# Nanobody variants against a Bacteroidota PIN domain-containing protein

Target, a PIN domain-containing protein from Bacteroidota: MNHYFLDTNILVDFLANREPFGKFAMQILNKSLQKEWILWTSDNSILTSYYILSKEIGGSESRSKISRIIKFLEIQPTIKDHIQQALASDFKDLEDGVQHFCAASIEGIQGIITRNKKEFGLSQIPVFEPWELI

Starting nanobody, numbered sequentially along its chain: QVQLVETGGGLVQPGGSLRLSCTASGFTFSKHVMNWVRQAPGKGLEWLSSITAKSRLTLYADSVKGRFTISRDNAKNTLYLQMNSLQPDDTAVYFCAKFAEGSSDDPFDYWGQGTQVTVSS

Computed backbone of the complex, before any changes:
């Protein structure tokens, strides 16, 4: 069973239907539906996705869409250690750093799926664009 | 240096067909997702179709699904778009593109001048 962590941008691509990336994100999520993969994200990634989506389509619709996508995801809690590691790291975007260390704390994680491979250049675990896996 | 050269455009009547080609150089074509996009006069870029590196997955915008077919020949570094049932709203300059690196607001690279498709009586 393959385990992957989804970056905030993959979630938003799907939830906001940002084509073509929304369709690639759908193919990734289908792997969880088909029980081939276990997909993870962080609590912070969910809340950031809600914030971004609510500015585009409003809070009520955003809550509805997030409630449905969570059924396909495992959520790893962000803890103090993840934040401290990100602050001490050379990640230029602190949120990306926190996502990275959160993802790295998941037992059996095989990598992070993101459109922003360069932003995860310091990653200690493999980083994939969606189309590299499907 | 990346180069993408589109050919096969032209003038066609409504309901007609055209086959576009895109020849690639300056990167490892067979390792990249390739895309077709178009730009109608006075409008922004519209994504049409994507094909994965090994052709395992093809994706289409709703506006062209069922009418357009994307394909590739990795041995020839060539991307194709078969366009059937063309309508006046398909009039545009057509570009092939690979995804831009990084997190830019423009998700596509495109090179060269593109190829003009004009659908009119």
């Amino acid at each position: 069973m393959n385990h992957y962590f989804l970056d905030t941008n993959i979630l938003v691509d799907f939830l906001a239907n940002r084509e073509p990336f929304g369709k690639f994100a759908m193919q990734i999520l289908n792997k969880s539906l088909q029980k081939e993969w276990i997909l993870w994200t962080s609590d912070n990634s969910i809340l950031t996705s809600y914030y971004i989506l609510s500015k585009e389509i409003g809070g009520s619709e955003s809550r509805s869409k997030i409630s449905r996508i969570i059924k396909f995801l495992e959520i790893q809690p962000t803890i103090k250690d993840h934040i401290q590691q990100a602050l001490a790291s050379d990640f230029k975007d602190l949120e990306d750093g926190v996502q990275h260390f959160c993802a790295a704390s998941i037992e059996g994680i095989q990598g992070i799926i993101t459109r922003n491979k360069k932003e995860f250049g310091l990653s200690q675990i493999p980083v994939f664009e969606p189309w590299e896996l499907i | 240096q990346v180069q993408l050269v589109e050919t096969g455009g032209g003038l066609v009547q409504p309901g007609g067909s055209l086959r576009l080609s895109c020849t690639a150089s300056g990167f490892t074509f067979s390792k990249h997702v390739m895309n077709w996009v178009r730009q109608a006069p006075g409008k922004g870029l519209e994504w049409l179709s994507s094909i994965t590196a090994k052709s395992r997955l093809t994706l289409y915008a709703d506006s062209v699904k069922g009418r357009f077919t994307i394909s590739r020949d990795n041995a020839k570094n060539t991307l194709y778009l078969q366009m059937n049932s063309l309508q006046p709203d398909d009039t545009a300059v057509y570009f092939c593109a690979k995804f831009a690196e990084g997190s830019s607001d423009d998700p596509f690279d495109y090179w060269g001048q593109g190829t003009q498709v004009t659908v009119s009586s």

All structures and outcomes here were computed predictions, not laboratory measurements.

## Design 1

With phenylalanine 108 to threonine in CDR3, the binder was predicted to grip the target worse. Phe108 had rested against target Pro20, and the variant could not be placed reliably. Aromatic rings stack well on proline, a fit that small, polar threonine probably could not reproduce. The starting nanobody remained the baseline.

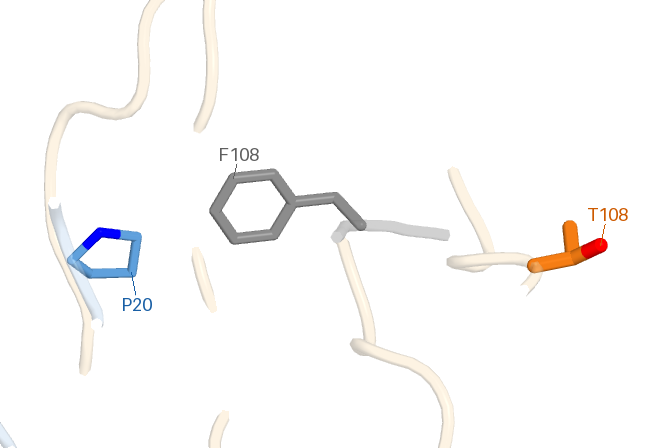
Phenylalanine 108 to threonine near target Pro20, overlaid on the earlier pose, with the old side chain gray, the new one orange and the target blue. Throughout, dashed lines are the polar contacts of just the one model drawn; the discussion ignores those that don't recur across predictions.

## Design 2

Proline 107 to glutamate in CDR3 seemed to help predicted binding. Pro107 had touched target Phe21, whereas Glu107 held no steady contact, so the contacts did not explain the gain. Removing proline's backbone constraint may have let the loop settle differently. This design became the baseline.

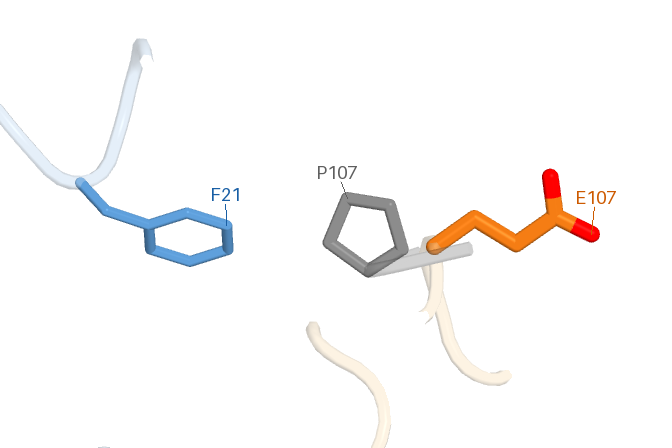
Proline 107 to glutamate beside target Phe21.

## Design 3

Phenylalanine 99 to isoleucine with serine 103 to glycine, both in CDR3, gave a binder modelled as about equal to the baseline. Ile99 kept target Phe21 and Trp131 but lost Pro20 and Phe24, while binder Val33 and Thr52 picked up Phe24. Position 103 traded a hydrogen bond to target Glu119 for a backbone one to Asn116. Gains and losses may have cancelled, and neither mutation was kept.

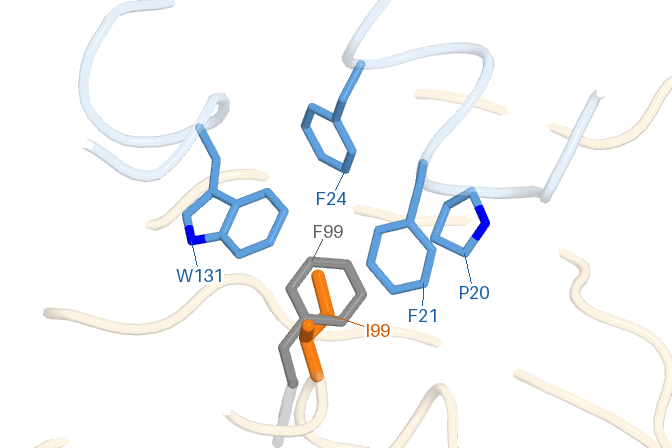
Phenylalanine 99 to isoleucine among target Pro20, Phe21, Phe24 and Trp131.

## Design 4

With leucine 59 to methionine in CDR2 and phenylalanine 99 to glutamine, predicted affinity probably sank far below the baseline. Leu59 had lain against target Lys23 and Phe24, and Phe99 against Pro20, Phe21, Phe24 and Trp131. No dependable pose emerged. A polar amide in that hydrophobic cluster was a plausible cause, though methionine could have contributed. Both were dropped.

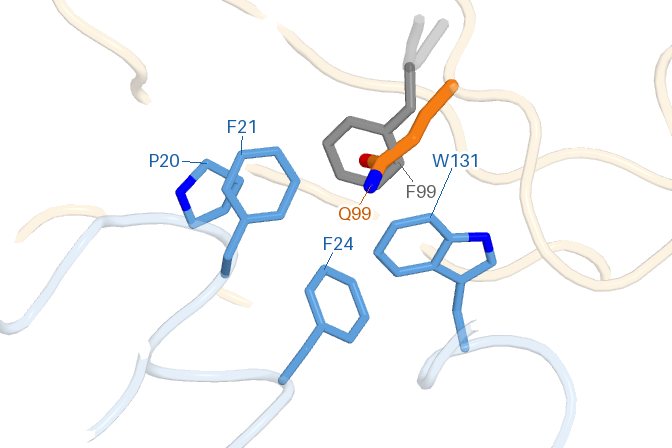
Phenylalanine 99 to glutamine, overlaid on the earlier pose, with target Pro20, Phe21, Phe24 and Trp131.

## Design 5

In the leucine 59 to tyrosine variant, the computed interaction was greatly weakened. Leucine's fit against target Lys23 and Phe24 gave way to an uncertain placement of the binder, suggesting that a long, rigid ring suited this spot poorly. Leu59 stayed.

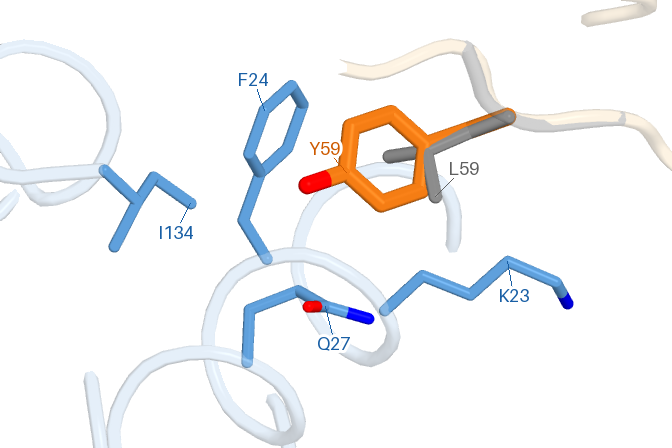
Leucine 59 to tyrosine, overlaid on the earlier pose, with target Lys23, Phe24, Gln27 and Ile134.

## Design 6

The mutations were valine 33 to isoleucine in CDR1, leucine 57 to asparagine in CDR2 and serine 104 to aspartate in CDR3. The predicted hold was far looser, with no trustworthy pose. Val33 had contacted target Trp131, Leu57 had met Phe24 and Gln27, and Ser104 had lacked a stable partner. Crowding at 33, polarity at 57 or charge at 104 could each have been responsible. The baseline stood.

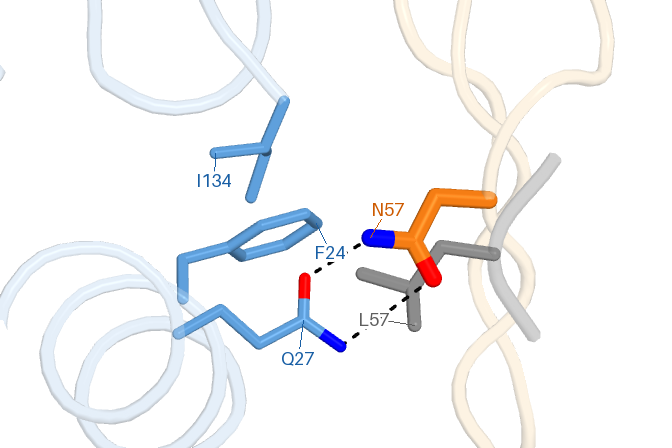
Leucine 57 to asparagine near target Phe24, Gln27 and Ile134.

## Design 7

With leucine 57 to valine, phenylalanine 99 to leucine and serine 103 to glycine, the binder was predicted to grip better. Val57 kept target Gln27 and exchanged Phe24 for Ile134. Leu99 retained only Phe21 and Trp131, and Gly103 replaced the bond to target Glu119 with a hydrogen bond between its backbone and that of target Arg115.

Binder Val33 also gained target Phe24, and binder Leu59 gained Gln27, although binder Glu101 came near the like-charged target Glu129. Smaller side chains may have allowed closer seating, but no single mutation could be credited. All three entered the baseline.

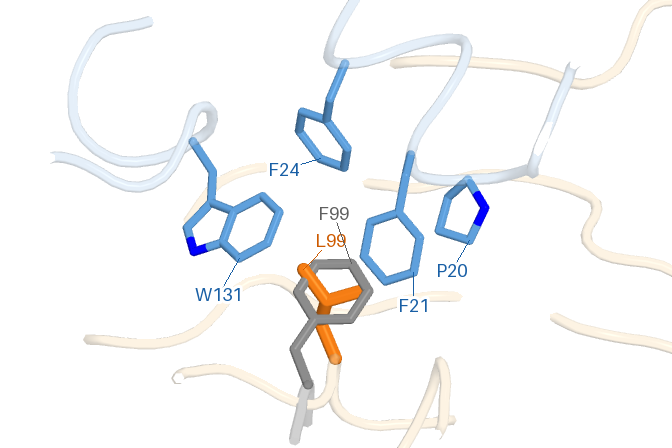
Phenylalanine 99 to leucine among target Pro20, Phe21, Phe24 and Trp131.

## Design 8

Valine 57 to leucine, with glutamate 101 to aspartate in CDR3, seemed to hurt modelled binding. Leu57 added target Phe24 to Gln27 and Ile134. The shorter Asp101 avoided target Glu129 but also lost its packing against Trp131. That loss or the extra bulk at 57 may have outweighed any relief of repulsion. Neither mutation was retained.

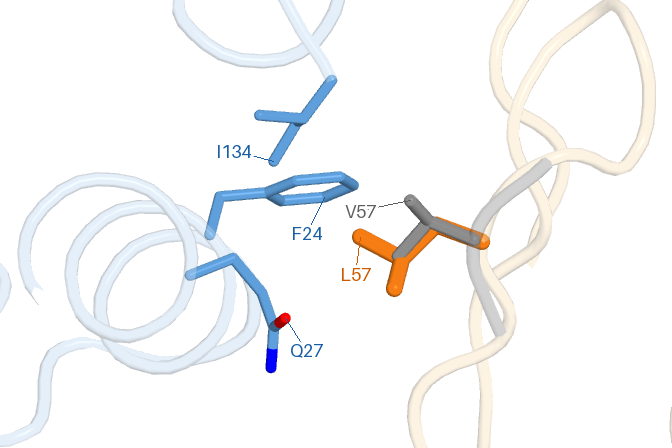
Valine 57 to leucine near target Phe24, Gln27 and Ile134.

## Design 9

Leucine 59 to phenylalanine made a far weaker predicted binder than the baseline. The ring kept target Lys23, Phe24 and Gln27 and reached Ile134. However, binder Val33, Val57 and Glu107 lost target Phe24, Ile134 and Pro20, respectively. As with tyrosine, aromatic bulk here apparently disturbed the wider fit, and leucine was kept.

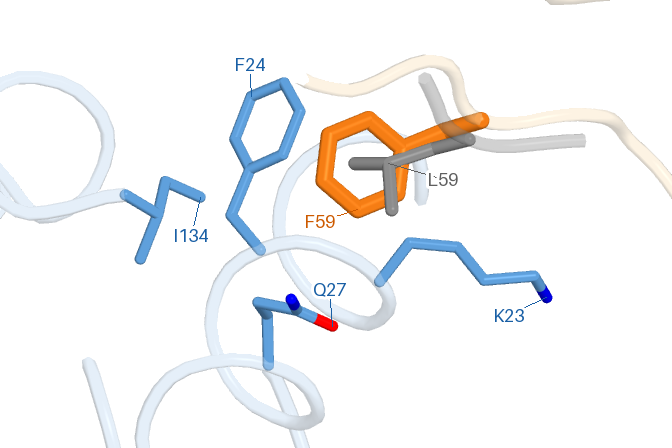
Leucine 59 to phenylalanine with target Lys23, Phe24, Gln27 and Ile134.

## Design 10

With asparagine 35 to aspartate in CDR1, plus serine 50 to tyrosine and arginine 56 to isoleucine in CDR2, computed affinity probably fell far below the baseline. Ser50 had sat against target Phe24, while Asn35 and Arg56 had only grazed Pro20 and Ile134, respectively. The variant's pose was unresolved. Crowding at 50 or a partly buried charge at 35 seemed plausible, but the effects were inseparable. All three were discarded.

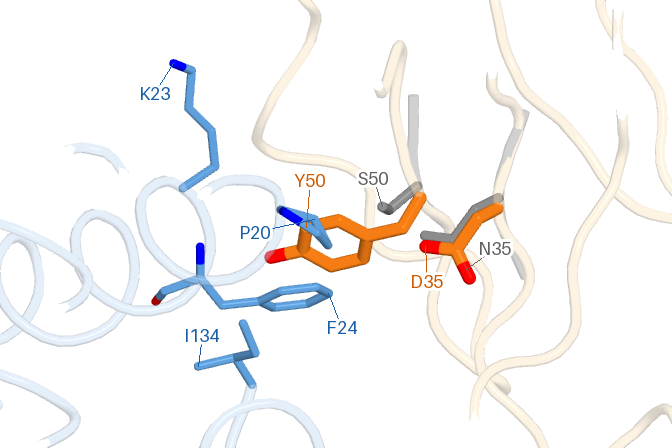
Serine 50 to tyrosine and asparagine 35 to aspartate, overlaid on the earlier pose, with target Pro20, Lys23, Phe24 and Ile134.

## Design 11

With threonine 52 to phenylalanine in CDR2, the modelled interaction was weakened. Threonine had just brushed target Phe24, whereas the ring pressed against Phe24, Trp131 and Ile134. Binder Val33 lost Phe24 and binder Val57 lost Ile134, so the ring probably displaced useful packing. Binder Glu101 moved clear of target Glu129, apparently without compensating. Thr52 stayed.

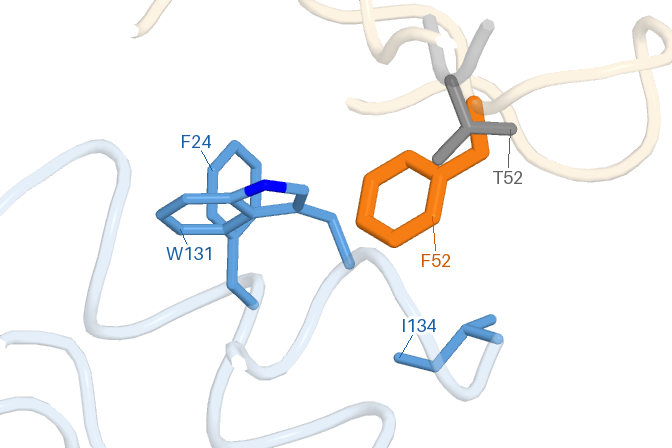
Threonine 52 to phenylalanine with target Phe24, Trp131 and Ile134.

## Design 12

The mutations were glutamate 101 to aspartate and glutamate 107 to proline. The expected hold was neither appreciably tighter nor looser. Pro107 touched target Pro20 and Phe21, as Glu107 did in this baseline. Asp101 again left target Glu129 and Trp131, and binder Gly102 lost its backbone hydrogen bond to Glu129. Reduced repulsion may have balanced the lost contacts. The baseline was unchanged.

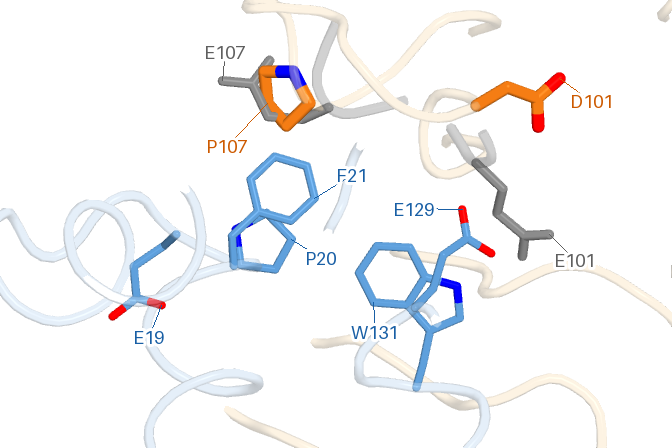
Glutamate 107 to proline and glutamate 101 to aspartate with target Glu19, Pro20, Phe21, Glu129 and Trp131.

## Design 13

With glycine 103 to leucine, the binder was predicted to grip worse. Leu103 leaned on target Asn116, but the backbone bond to Arg115 disappeared. So did binder Gly102's bond to target Glu129 and binder Glu101's close approach to that residue. Glycine probably permitted a loop shape that leucine could not easily adopt, and it was retained.

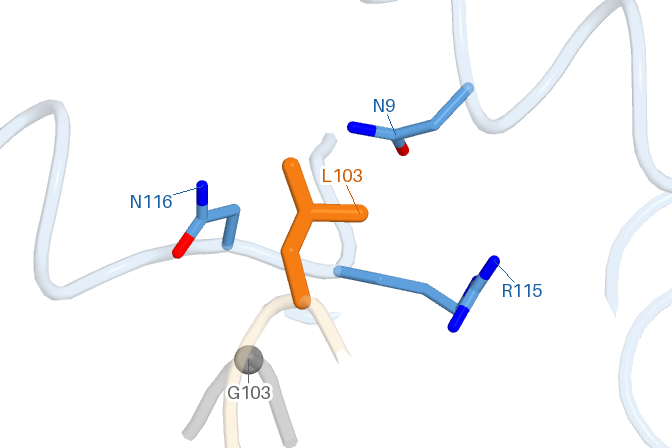
Glycine 103 to leucine near target Asn9, Arg115 and Asn116.

## Design 14

Leucine 99 to isoleucine with phenylalanine 108 to tyrosine seemed to help computed binding. Ile99 added target Pro20 and Phe24 to Phe21 and Trp131, Tyr108 kept a ring on Pro20, and binder Glu101 gained packing against target Glu129. Isoleucine's branching may have filled the cluster better, although it had lacked that reach in design 3 and tyrosine's share was unknown. Both mutations joined the baseline.

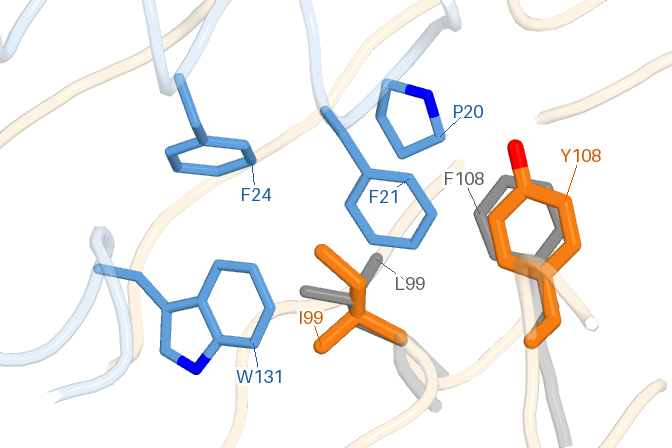
Leucine 99 to isoleucine and phenylalanine 108 to tyrosine with target Pro20, Phe21, Phe24 and Trp131.

## Design 15

Valine 57 to methionine gave a far weaker binder in the prediction. Valine had rested on target Ile134, while methionine found no lasting contact. A long, flexible chain probably fitted less well than a compact one, though this local loss hardly explained so large a drop. Val57 stayed.

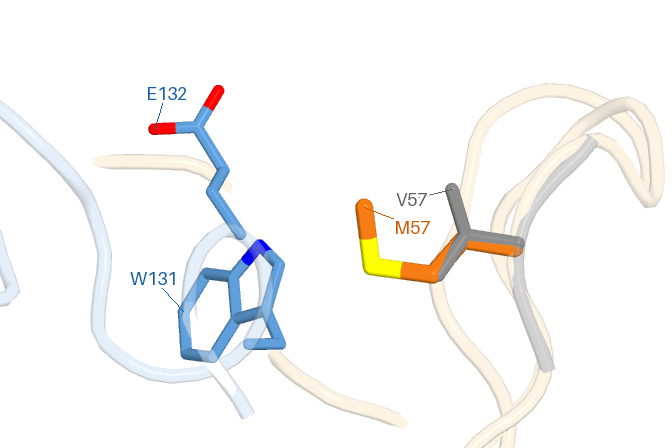
Valine 57 to methionine, with the old binder overlaid on the new pose, and target Trp131 and Glu132.

## Design 16

With valine 33 to proline, isoleucine 99 to phenylalanine and glutamate 101 to serine, predicted affinity probably sank below the baseline. Phe99 matched isoleucine's partners, but Pro33 kept target Trp131 without Phe24, and Ser101 had no stable contact. Binder Thr52 shifted from target Phe24 to Ile134, and binder Val57 gained Gln27. Binder Gly102 and Gly103 lost their hydrogen bonds to target Glu129 and Arg115. Thinner coverage of Phe24 and a loosened CDR3 may both have mattered. None of the mutations was kept.

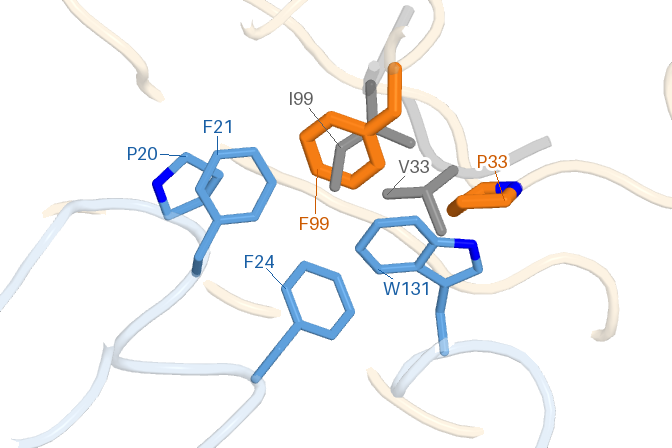
Isoleucine 99 to phenylalanine and valine 33 to proline with target Pro20, Phe21, Phe24 and Trp131.

## Final design

Design 14 ranked best and was predicted to bind far better than the start, with a confidently modelled interface. It carried leucine 57 to valine, phenylalanine 99 to isoleucine, serine 103 to glycine, proline 107 to glutamate and phenylalanine 108 to tyrosine.

Final sequence: QVQLVETGGGLVQPGGSLRLSCTASGFTFSKHVMNWVRQAPGKGLEWLSSITAKSRVTLYADSVKGRFTISRDNAKNTLYLQMNSLQPDDTAVYFCAKIAEGGSDDEYDYWGQGTQVTVSS

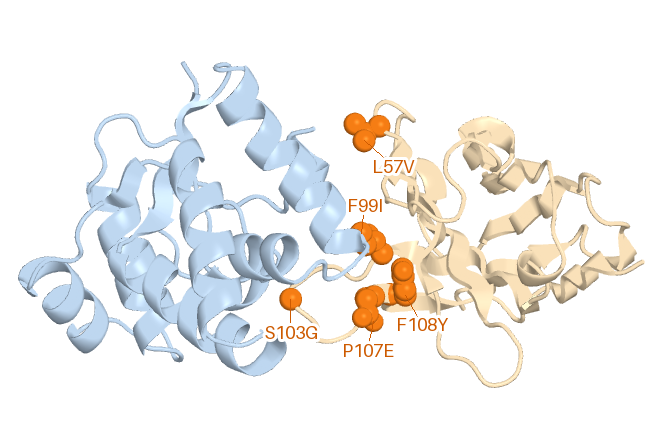
The final complex, with the target pale blue, the binder pale orange and side chains that differ from the start as orange spheres.

## What the predictions favored

The predictions favored compact hydrophobic side chains around target Pro20, Phe21, Phe24 and Trp131. Binder Ile99 spanned this patch, supported by Val33, and leucine and phenylalanine were also accommodated at 99. Target Pro20 was best served by an aromatic ring at binder position 108, while framework Trp47 covered target Glu19, Pro20 and Lys23. In CDR2, the preferred arrangement was small Ser50 and Thr52 against target Phe24, Val57 on Ile134, and Leu59 across Lys23, Phe24 and Gln27.

In CDR3, Gly102 and Gly103 supplied backbone hydrogen bonds to target Glu129 and Arg115. Binder Glu107 outranked proline in one setting only, and no design that replaced Glu101 improved, despite its like-charged neighbor.

The clearest things to avoid were aromatic rings at binder positions 52 and 59, methionine at 57, leucine at 103 and threonine at 108. Polar residues at 57 or 99 and tyrosine at 50 also fared badly, though only tested alongside other mutations. A larger side chain's new contacts tended not to pay when its neighbors lost theirs.